The target was the VapC45 PIN like domain-containing protein from Alphaproteobacteria.

Target sequence: MNVLFDNCISTVIAPTLHGFINNYGDAAFHIKDVPGLPNGRHSADIEWIDHLRKAPEKWIFVSGDGRVLKNPGERAALRSAGLHGFILAPAYQRTPLNQVAATLVWRLPEMLKITQLLAAPSMHEIPIGKLTKLRQLPV

Starting nanobody (VHH) sequence, numbered sequentially like the target: EVQLVESGGGLVQPGGSLTLSCAASGFTFSDYDMAWYRQAPGKKRELVAYIYIDGSALYMKSVKGRFTISRDNAKNSVYLQMNSLRAEDTAVYYCAAELPGSFNEYWGQGTLVTVSS

Computed backbone of the complex, before any changes:
Amino acid sequence: MNVLFDNCISTVIAPTLHGFINNYGDAAFHIKDVPGLPNGRHSADIEWIDHLRKAPEKWIFVSGDGRVLKNPGERAALRSAGLHGFILAPAYQRTPLNQVAATLVWRLPEMLKITQLLAAPSMHEIPIGKLTKLRQLPV
Amino acid sequence: EVQLVESGGGLVQPGGSLTLSCAASGFTFSDYDMAWYRQAPGKKRELVAYIYIDGSALYMKSVKGRFTISRDNAKNSVYLQMNSLRAEDTAVYYCAAELPGSFNEYWGQGTLVTVSS
């Protein structure tokens, strides 16, 4: 399974998490590194959503600010693509990069279990607290 | 040493019910999420139901509304109540324990469920 990190997330997060999950056959990409995405980090949300929909591999995404859920057209595209998405809570923007990385390493097993069990589409907010449950979001 | 021991498997007719139990020892049960997996002959193992340490649960689509996962921290046990059983539910069912924030899983030996008329 492949994980896309959007342009609002530091470019060091995907390689860090990739090093952790690649042992389990999974991969992590910052949007600038997504294979075959013509506009890379400059891609509109509708564009990368459609790219993930067409991909032969299973993709999920992590968004730094959840803007994609606020635009009705992009939200409809997420529903149609059948994606599982995870939105970082606002507190991440004030959190040191090493702590962001550690928290996301902590959360990945749960994110992957949600992806296995729940019907697509689904959206969840990832809180900064390790013991706080992920909050399901309307999609 | 960690042990997970499943019981309650057997032969049941379609539409019937069965309760699986899993007794845990060798770890602090209340710190672990618990899960039931199943594996049918010739198929990959699949996650069926997942229960968090706080007792909230997630289910695979095909069993939601028919199966109920529950836990009893006082008895160090997790259960799977299976109702309205179908032939496609035939599998070996495995109990698993997962520490939050980890991919480390402890596994039981499995219990066979056969749904046949």

All structures and binding effects described here were inferred by computation, and none was measured.

The first step was F103L, in the binder's CDR3, and the predicted affinity declined relative to the starting design, the initial parent. F103 had rested against a largely hydrophobic target patch of F20, I21, Y24, P109 and L112. With leucine, the complex could not be modelled reliably. The smaller side chain may have covered this patch less well than a flat ring.

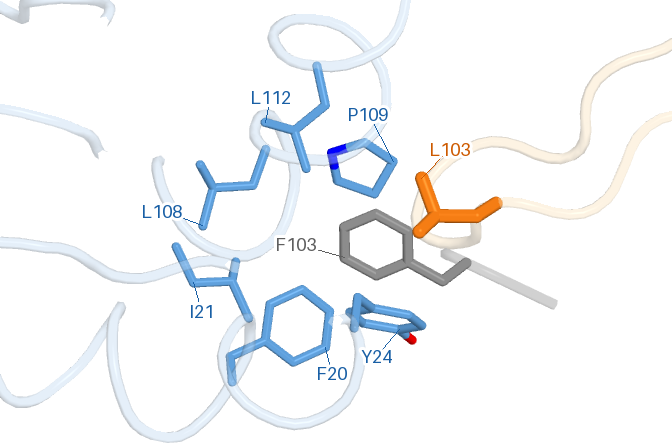
F103L beside target F20, I21, Y24, L108, P109 and L112, with the old side chain gray, the new one orange and target residues blue. Each close-up shows one of several predicted models, with close polar atoms joined by dashes; the text counts only contacts that most of the models share.

The S102E mutant was expected to bind less avidly than the parent. S102, also in CDR3, had only grazed target P109, and the mutant had no dependable placement. A charge beside that nonpolar proline may have been costly, though no new contacts were available to show it.

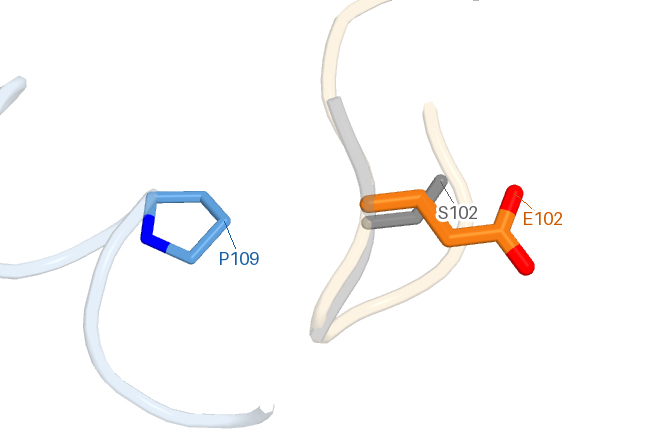
S102E next to target P109.

The F103R variant probably bound worse, according to the prediction. Its binding geometry was uncertain, whereas the parent's phenylalanine had lain against the target patch around I21 and P109. Arginine is large too, but its charged tip is costly to remove from water and plausibly suited that surface poorly.

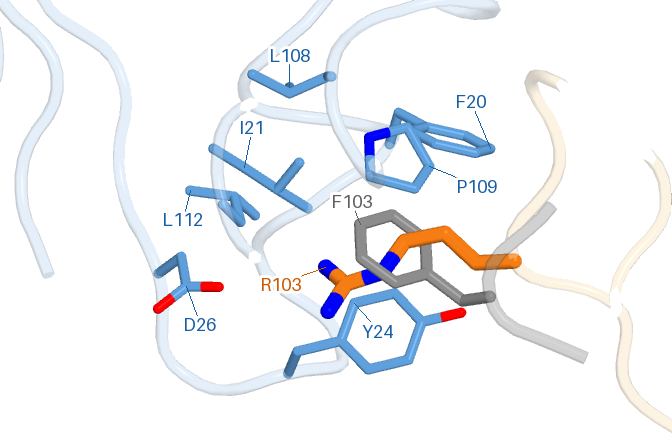
F103R among target F20, I21, Y24, D26, P109 and L112.

Next came Y52K in CDR2, which tended to worsen modelled binding. Y52 had leaned on target E110 and hydrogen-bonded to it. Lysine could in principle pair with that glutamate, but no trustworthy arrangement emerged. Losing the ring, or bringing a positive charge near target K133, may have been responsible.

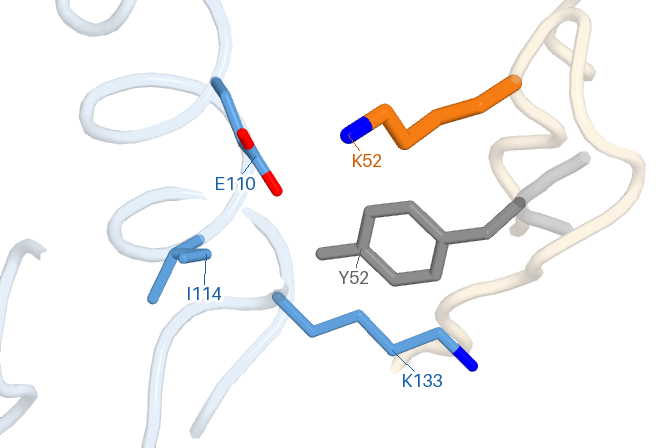
Y52K with target E110, I114 and K133.

For the S102M variant, the computed affinity fell. Serine's faint contact with target P109 gave way to a complex too uncertain to interpret. Since both glutamate and uncharged methionine had fared worse, side-chain length seemed a likelier problem at this CDR3 position than charge alone.

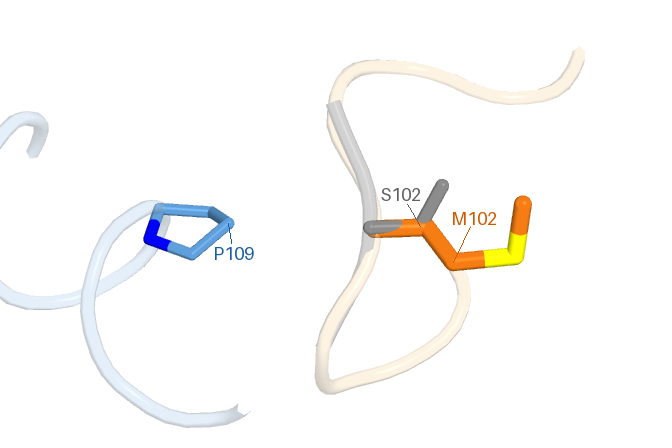
S102M next to target P109.

The S102T mutant was predicted to bind about as well as the parent, which was retained. Threonine brushed target P109 just as serine had. This fitted the idea that the position accommodated a small hydroxyl-bearing residue more readily than a long one.

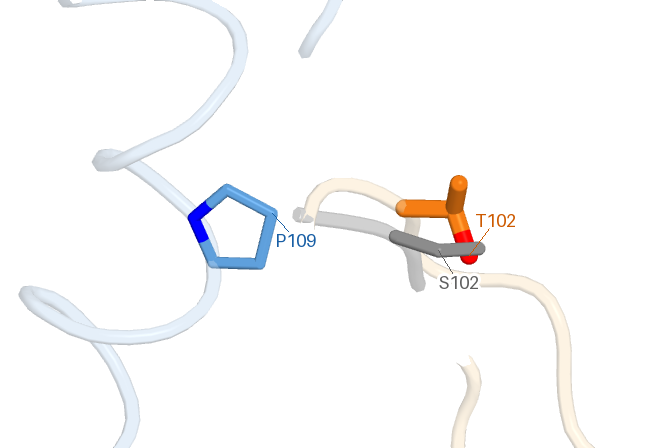
S102T next to target P109.

The variant combining Y52F and F103I probably bound worse, as modelled, and could not be placed with confidence. Y52F removed the hydroxyl available for hydrogen bonding to target E110, while F103I took the aromatic ring away from the target's hydrophobic patch. Either loss could have mattered, and the step did not separate them.

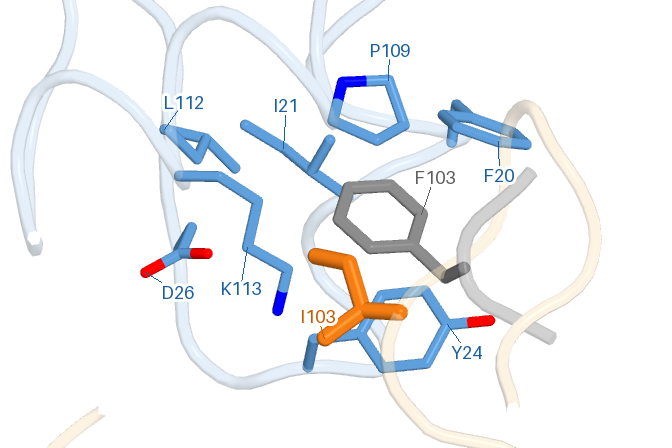
F103I among target F20, I21, Y24, P109, L112 and K113.

The following step paired Y50V with P100L, which tended to weaken predicted binding. In the parent, Y50 of CDR2 had lain against target K113, and P100 of CDR3 had just reached target W106. The variant gave no reliable contacts. Valine may have been too short to meet the lysine, or replacing the rigid proline may have loosened the loop.

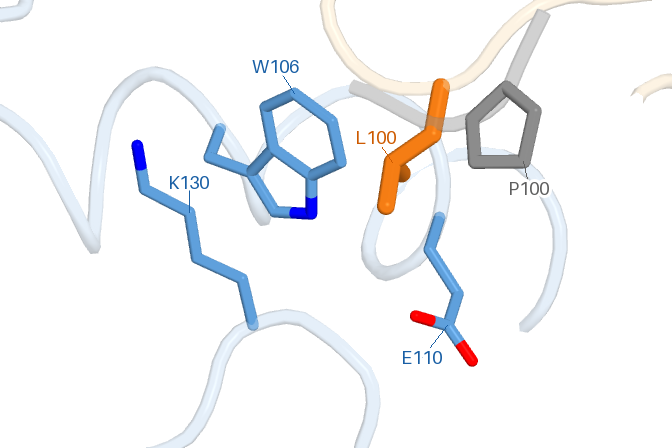
P100L with target W106, E110 and K130, the variant overlaid on the parent's pose.

For the D33Y variant, the predicted affinity improved greatly, and it became the parent. D33 in CDR1 had made no consistent target contact, while Y33 lightly met target L131. Elsewhere, binder Y52 gained contact with target K133, and binder P100 with target L131. The tyrosine's own contact seemed too slight to explain so large a gain. It may have helped settle the neighbouring loops, or removing aspartate may have relieved an unfavourable charge near target E110.

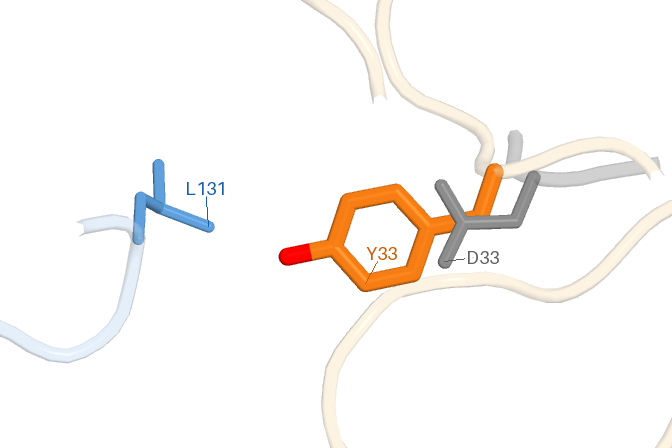
D33Y next to target L131.

The mutant adding Y50A and F103Y was expected to bind far less avidly than this new parent. Y50 had supported target K113, and F103 had sat against target F20, Y24, L108, P109 and L112, but the mutant had no credible bound arrangement. Alanine removed the ring beside the lysine, and tyrosine added a polar hydroxyl at a mostly oily site. Neither mutation could be blamed individually.

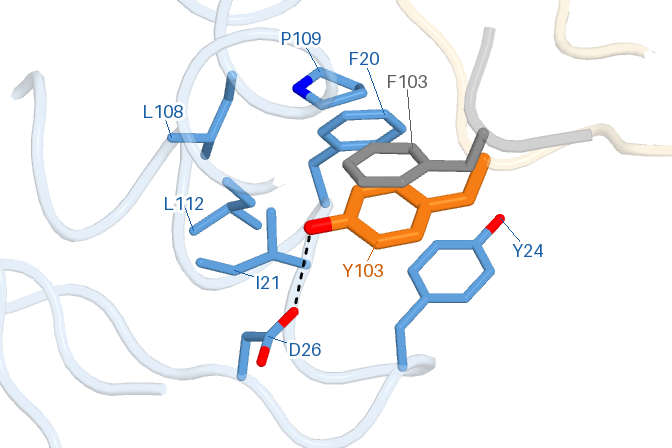
F103Y among target F20, I21, Y24, D26, L108, P109 and L112.

The F103L variant, now made with Y33 present, probably bound worse than the parent by computation. Leucine kept contact with target F20, Y24 and P109 and picked up I21, but lost L108 and L112. Binder N104 gained a hydrogen bond to target Y24, while binder P100 lost its packing against target L131. The result suggested that leucine could occupy the patch but lacked phenylalanine's reach toward the helix bearing L108 and L112.

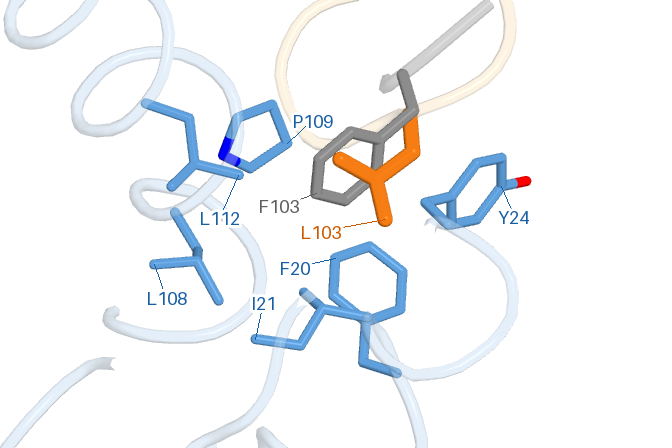
F103L among target F20, I21, Y24, L108, P109 and L112.

Then came L58W with E98Q, which together tended to improve modelled binding, and both were carried forward in the new parent. L58 in CDR2 had contacted only target L117. W58 spread across target I114, L117, L118, H124, K133 and Q136, a mix of nonpolar and polar side chains well suited to a broad indole ring. Binder A57 also gained a backbone hydrogen bond to target K133, and binder F103 regained target I21.

In CDR3, E98 had lain against target K113 and formed a salt bridge with it, whereas Q98 only skimmed target P109 and K113. The wider tryptophan footprint was a plausible source of the gain, but neither mutation was tried alone, so E98Q could have helped, hurt or done little.

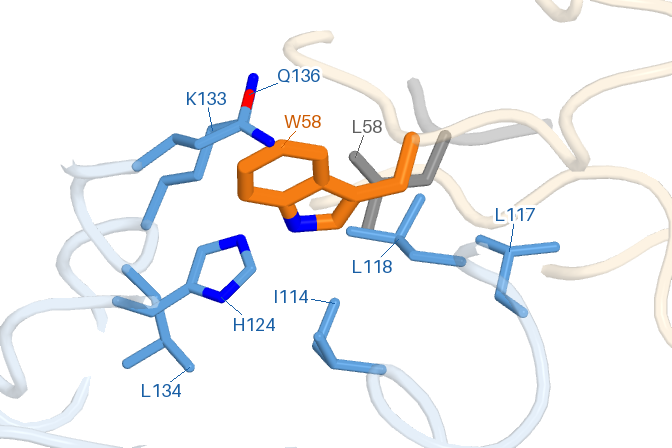
L58W among target I114, L117, L118, H124, K133 and Q136.

For the Y50N variant, the computed affinity dropped sharply. Y50 had pressed against target K113, which the shorter asparagine hardly reached. Binder Q98 gained a hydrogen bond to that lysine, and binder F103 lost target I21. This single mutation suggested that a ring alongside the lysine's hydrocarbon stem offered support that a new polar contact could not replace, consistent with the earlier paired mutations that had shortened Y50.

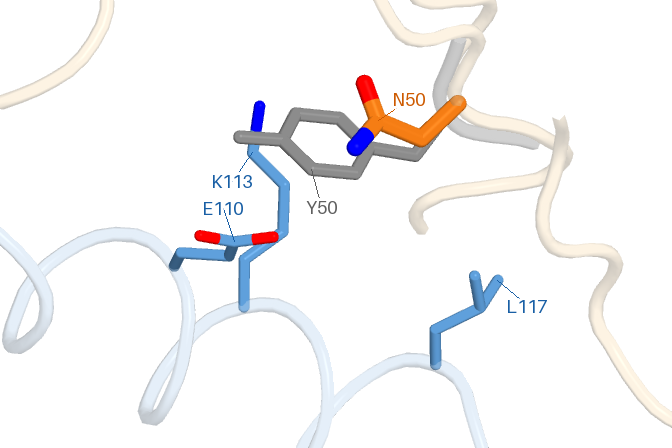
Y50N with target E110, K113 and L117.

The variant carrying Y33V and Y50N probably bound far worse than the parent, going by the prediction. Y33 had grazed target K130 and L131, and Y50 had rested on target K113, but their replacements could not be located reliably on the target. Y50N had already been very damaging alone, so the effect of valine remained unclear.

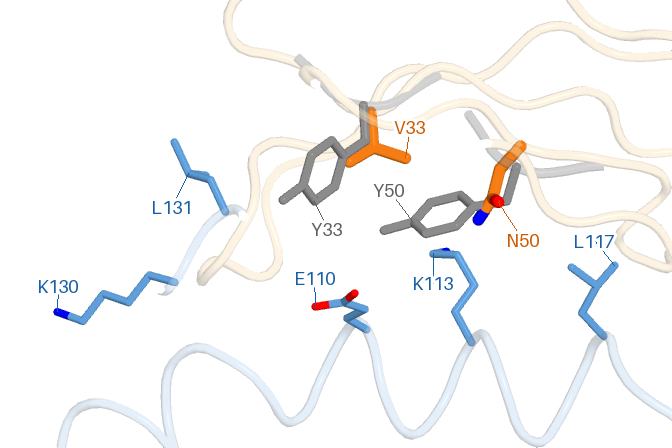
Y50N and Y33V with target E110, K113, L117, K130 and L131, the variant overlaid on the parent's pose.

The next mutation was Y33M, which tended to worsen predicted binding. Tyrosine's light contacts with target K130 and L131 disappeared, and methionine found no lasting ones. A flexible hydrophobic chain apparently could not stand in for the ring. Methionine is also uncharged, so the earlier benefit of tyrosine likely involved more than removing aspartate.

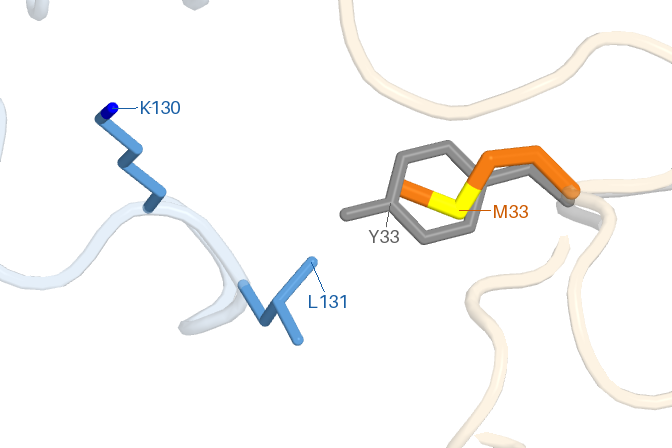
Y33M with target K130 and L131.

For the W58E variant, the modelled affinity declined. Glutamate stayed against target L117 and K133 and formed a salt bridge with the latter, but gave up tryptophan's contacts with target I114, L118, H124 and Q136. The backbone hydrogen bond from binder A57 to target K133 went too. Broad coverage appeared to be worth more here than a charge pair.

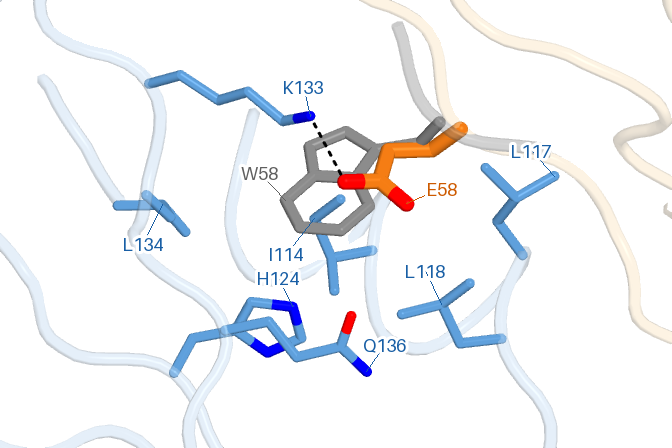
W58E among target I114, L117, L118, H124, K133 and Q136.

The Y33W mutant was expected to bind less avidly than the parent. Tryptophan settled against target E110 and L131, where tyrosine had only brushed target K130 and L131, so the contacts did not explain the decline. The larger ring may have crowded the site or shielded E110 from water.

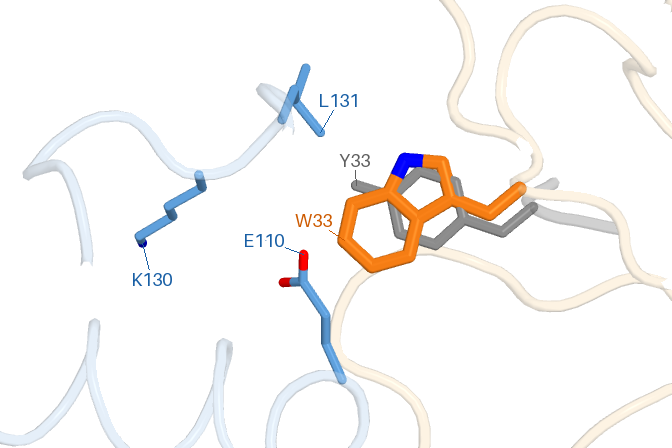
Y33W with target E110, K130 and L131.

The A57G variant probably bound about equally well, as computed, and the parent was kept. Both alanine and glycine at this CDR2 position hydrogen-bonded to target K133 through the backbone, which likely explained why the methyl group was dispensable.

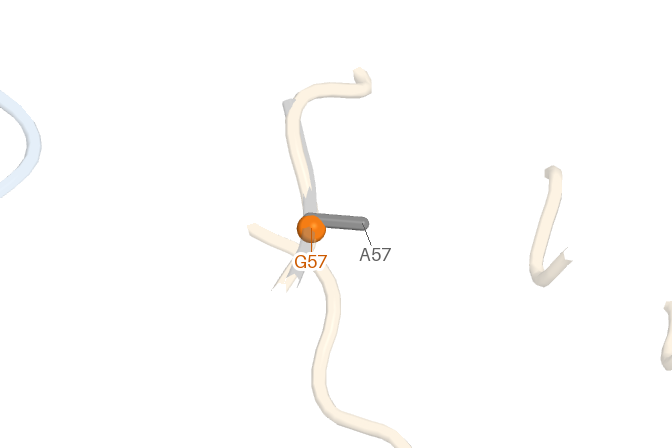
A57G, with no target residue near enough to be drawn.

The best design overall carried D33Y, L58W and E98Q. It was predicted to bind far better than the starting nanobody, and its interface was modelled with confidence.

Final sequence: EVQLVESGGGLVQPGGSLTLSCAASGFTFSDYYMAWYRQAPGKKRELVAYIYIDGSAWYMKSVKGRFTISRDNAKNSVYLQMNSLRAEDTAVYYCAAQLPGSFNEYWGQGTLVTVSS

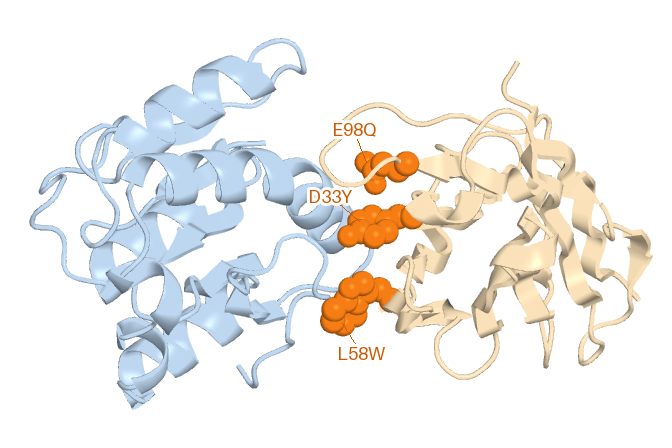
The whole final complex, with the target pale blue, the binder pale orange and the side chains changed by D33Y, L58W and E98Q as orange spheres.

Taken together, the predictions favoured aromatic side chains matched in size to each site on this target. Binder position 103 did best with phenylalanine, which finished against target I21, Y24, L108 and P109. Position 58 did best with tryptophan, spanning the surface from target I114, L117 and L118 to H124, K133 and Q136, although it arrived together with Q98. Tyrosine was preferred at position 50 against target K113, and at 52, where it hydrogen-bonded to target E110 and lay against K133. At 33, tyrosine outperformed aspartate, methionine and tryptophan despite little direct contact.

Polar contacts to the target's lysines surrounded these rings. Target K113 kept a hydrogen bond with binder Y37 and a salt bridge with binder E105, and also met the framework residue L47, though none of these binder positions was varied. Target K133 bonded to the backbone at position 57, where alanine or glycine served. In CDR3, P100 lay against target W106 and L131, and position 102 accepted serine or threonine.

The predictions argued against long side chains at 102, leucine or arginine at 103, and shrinking the residue at 50. They also disfavoured trading the rings at 52 and 58 for charged residues, even with an opposite charge close by on the target.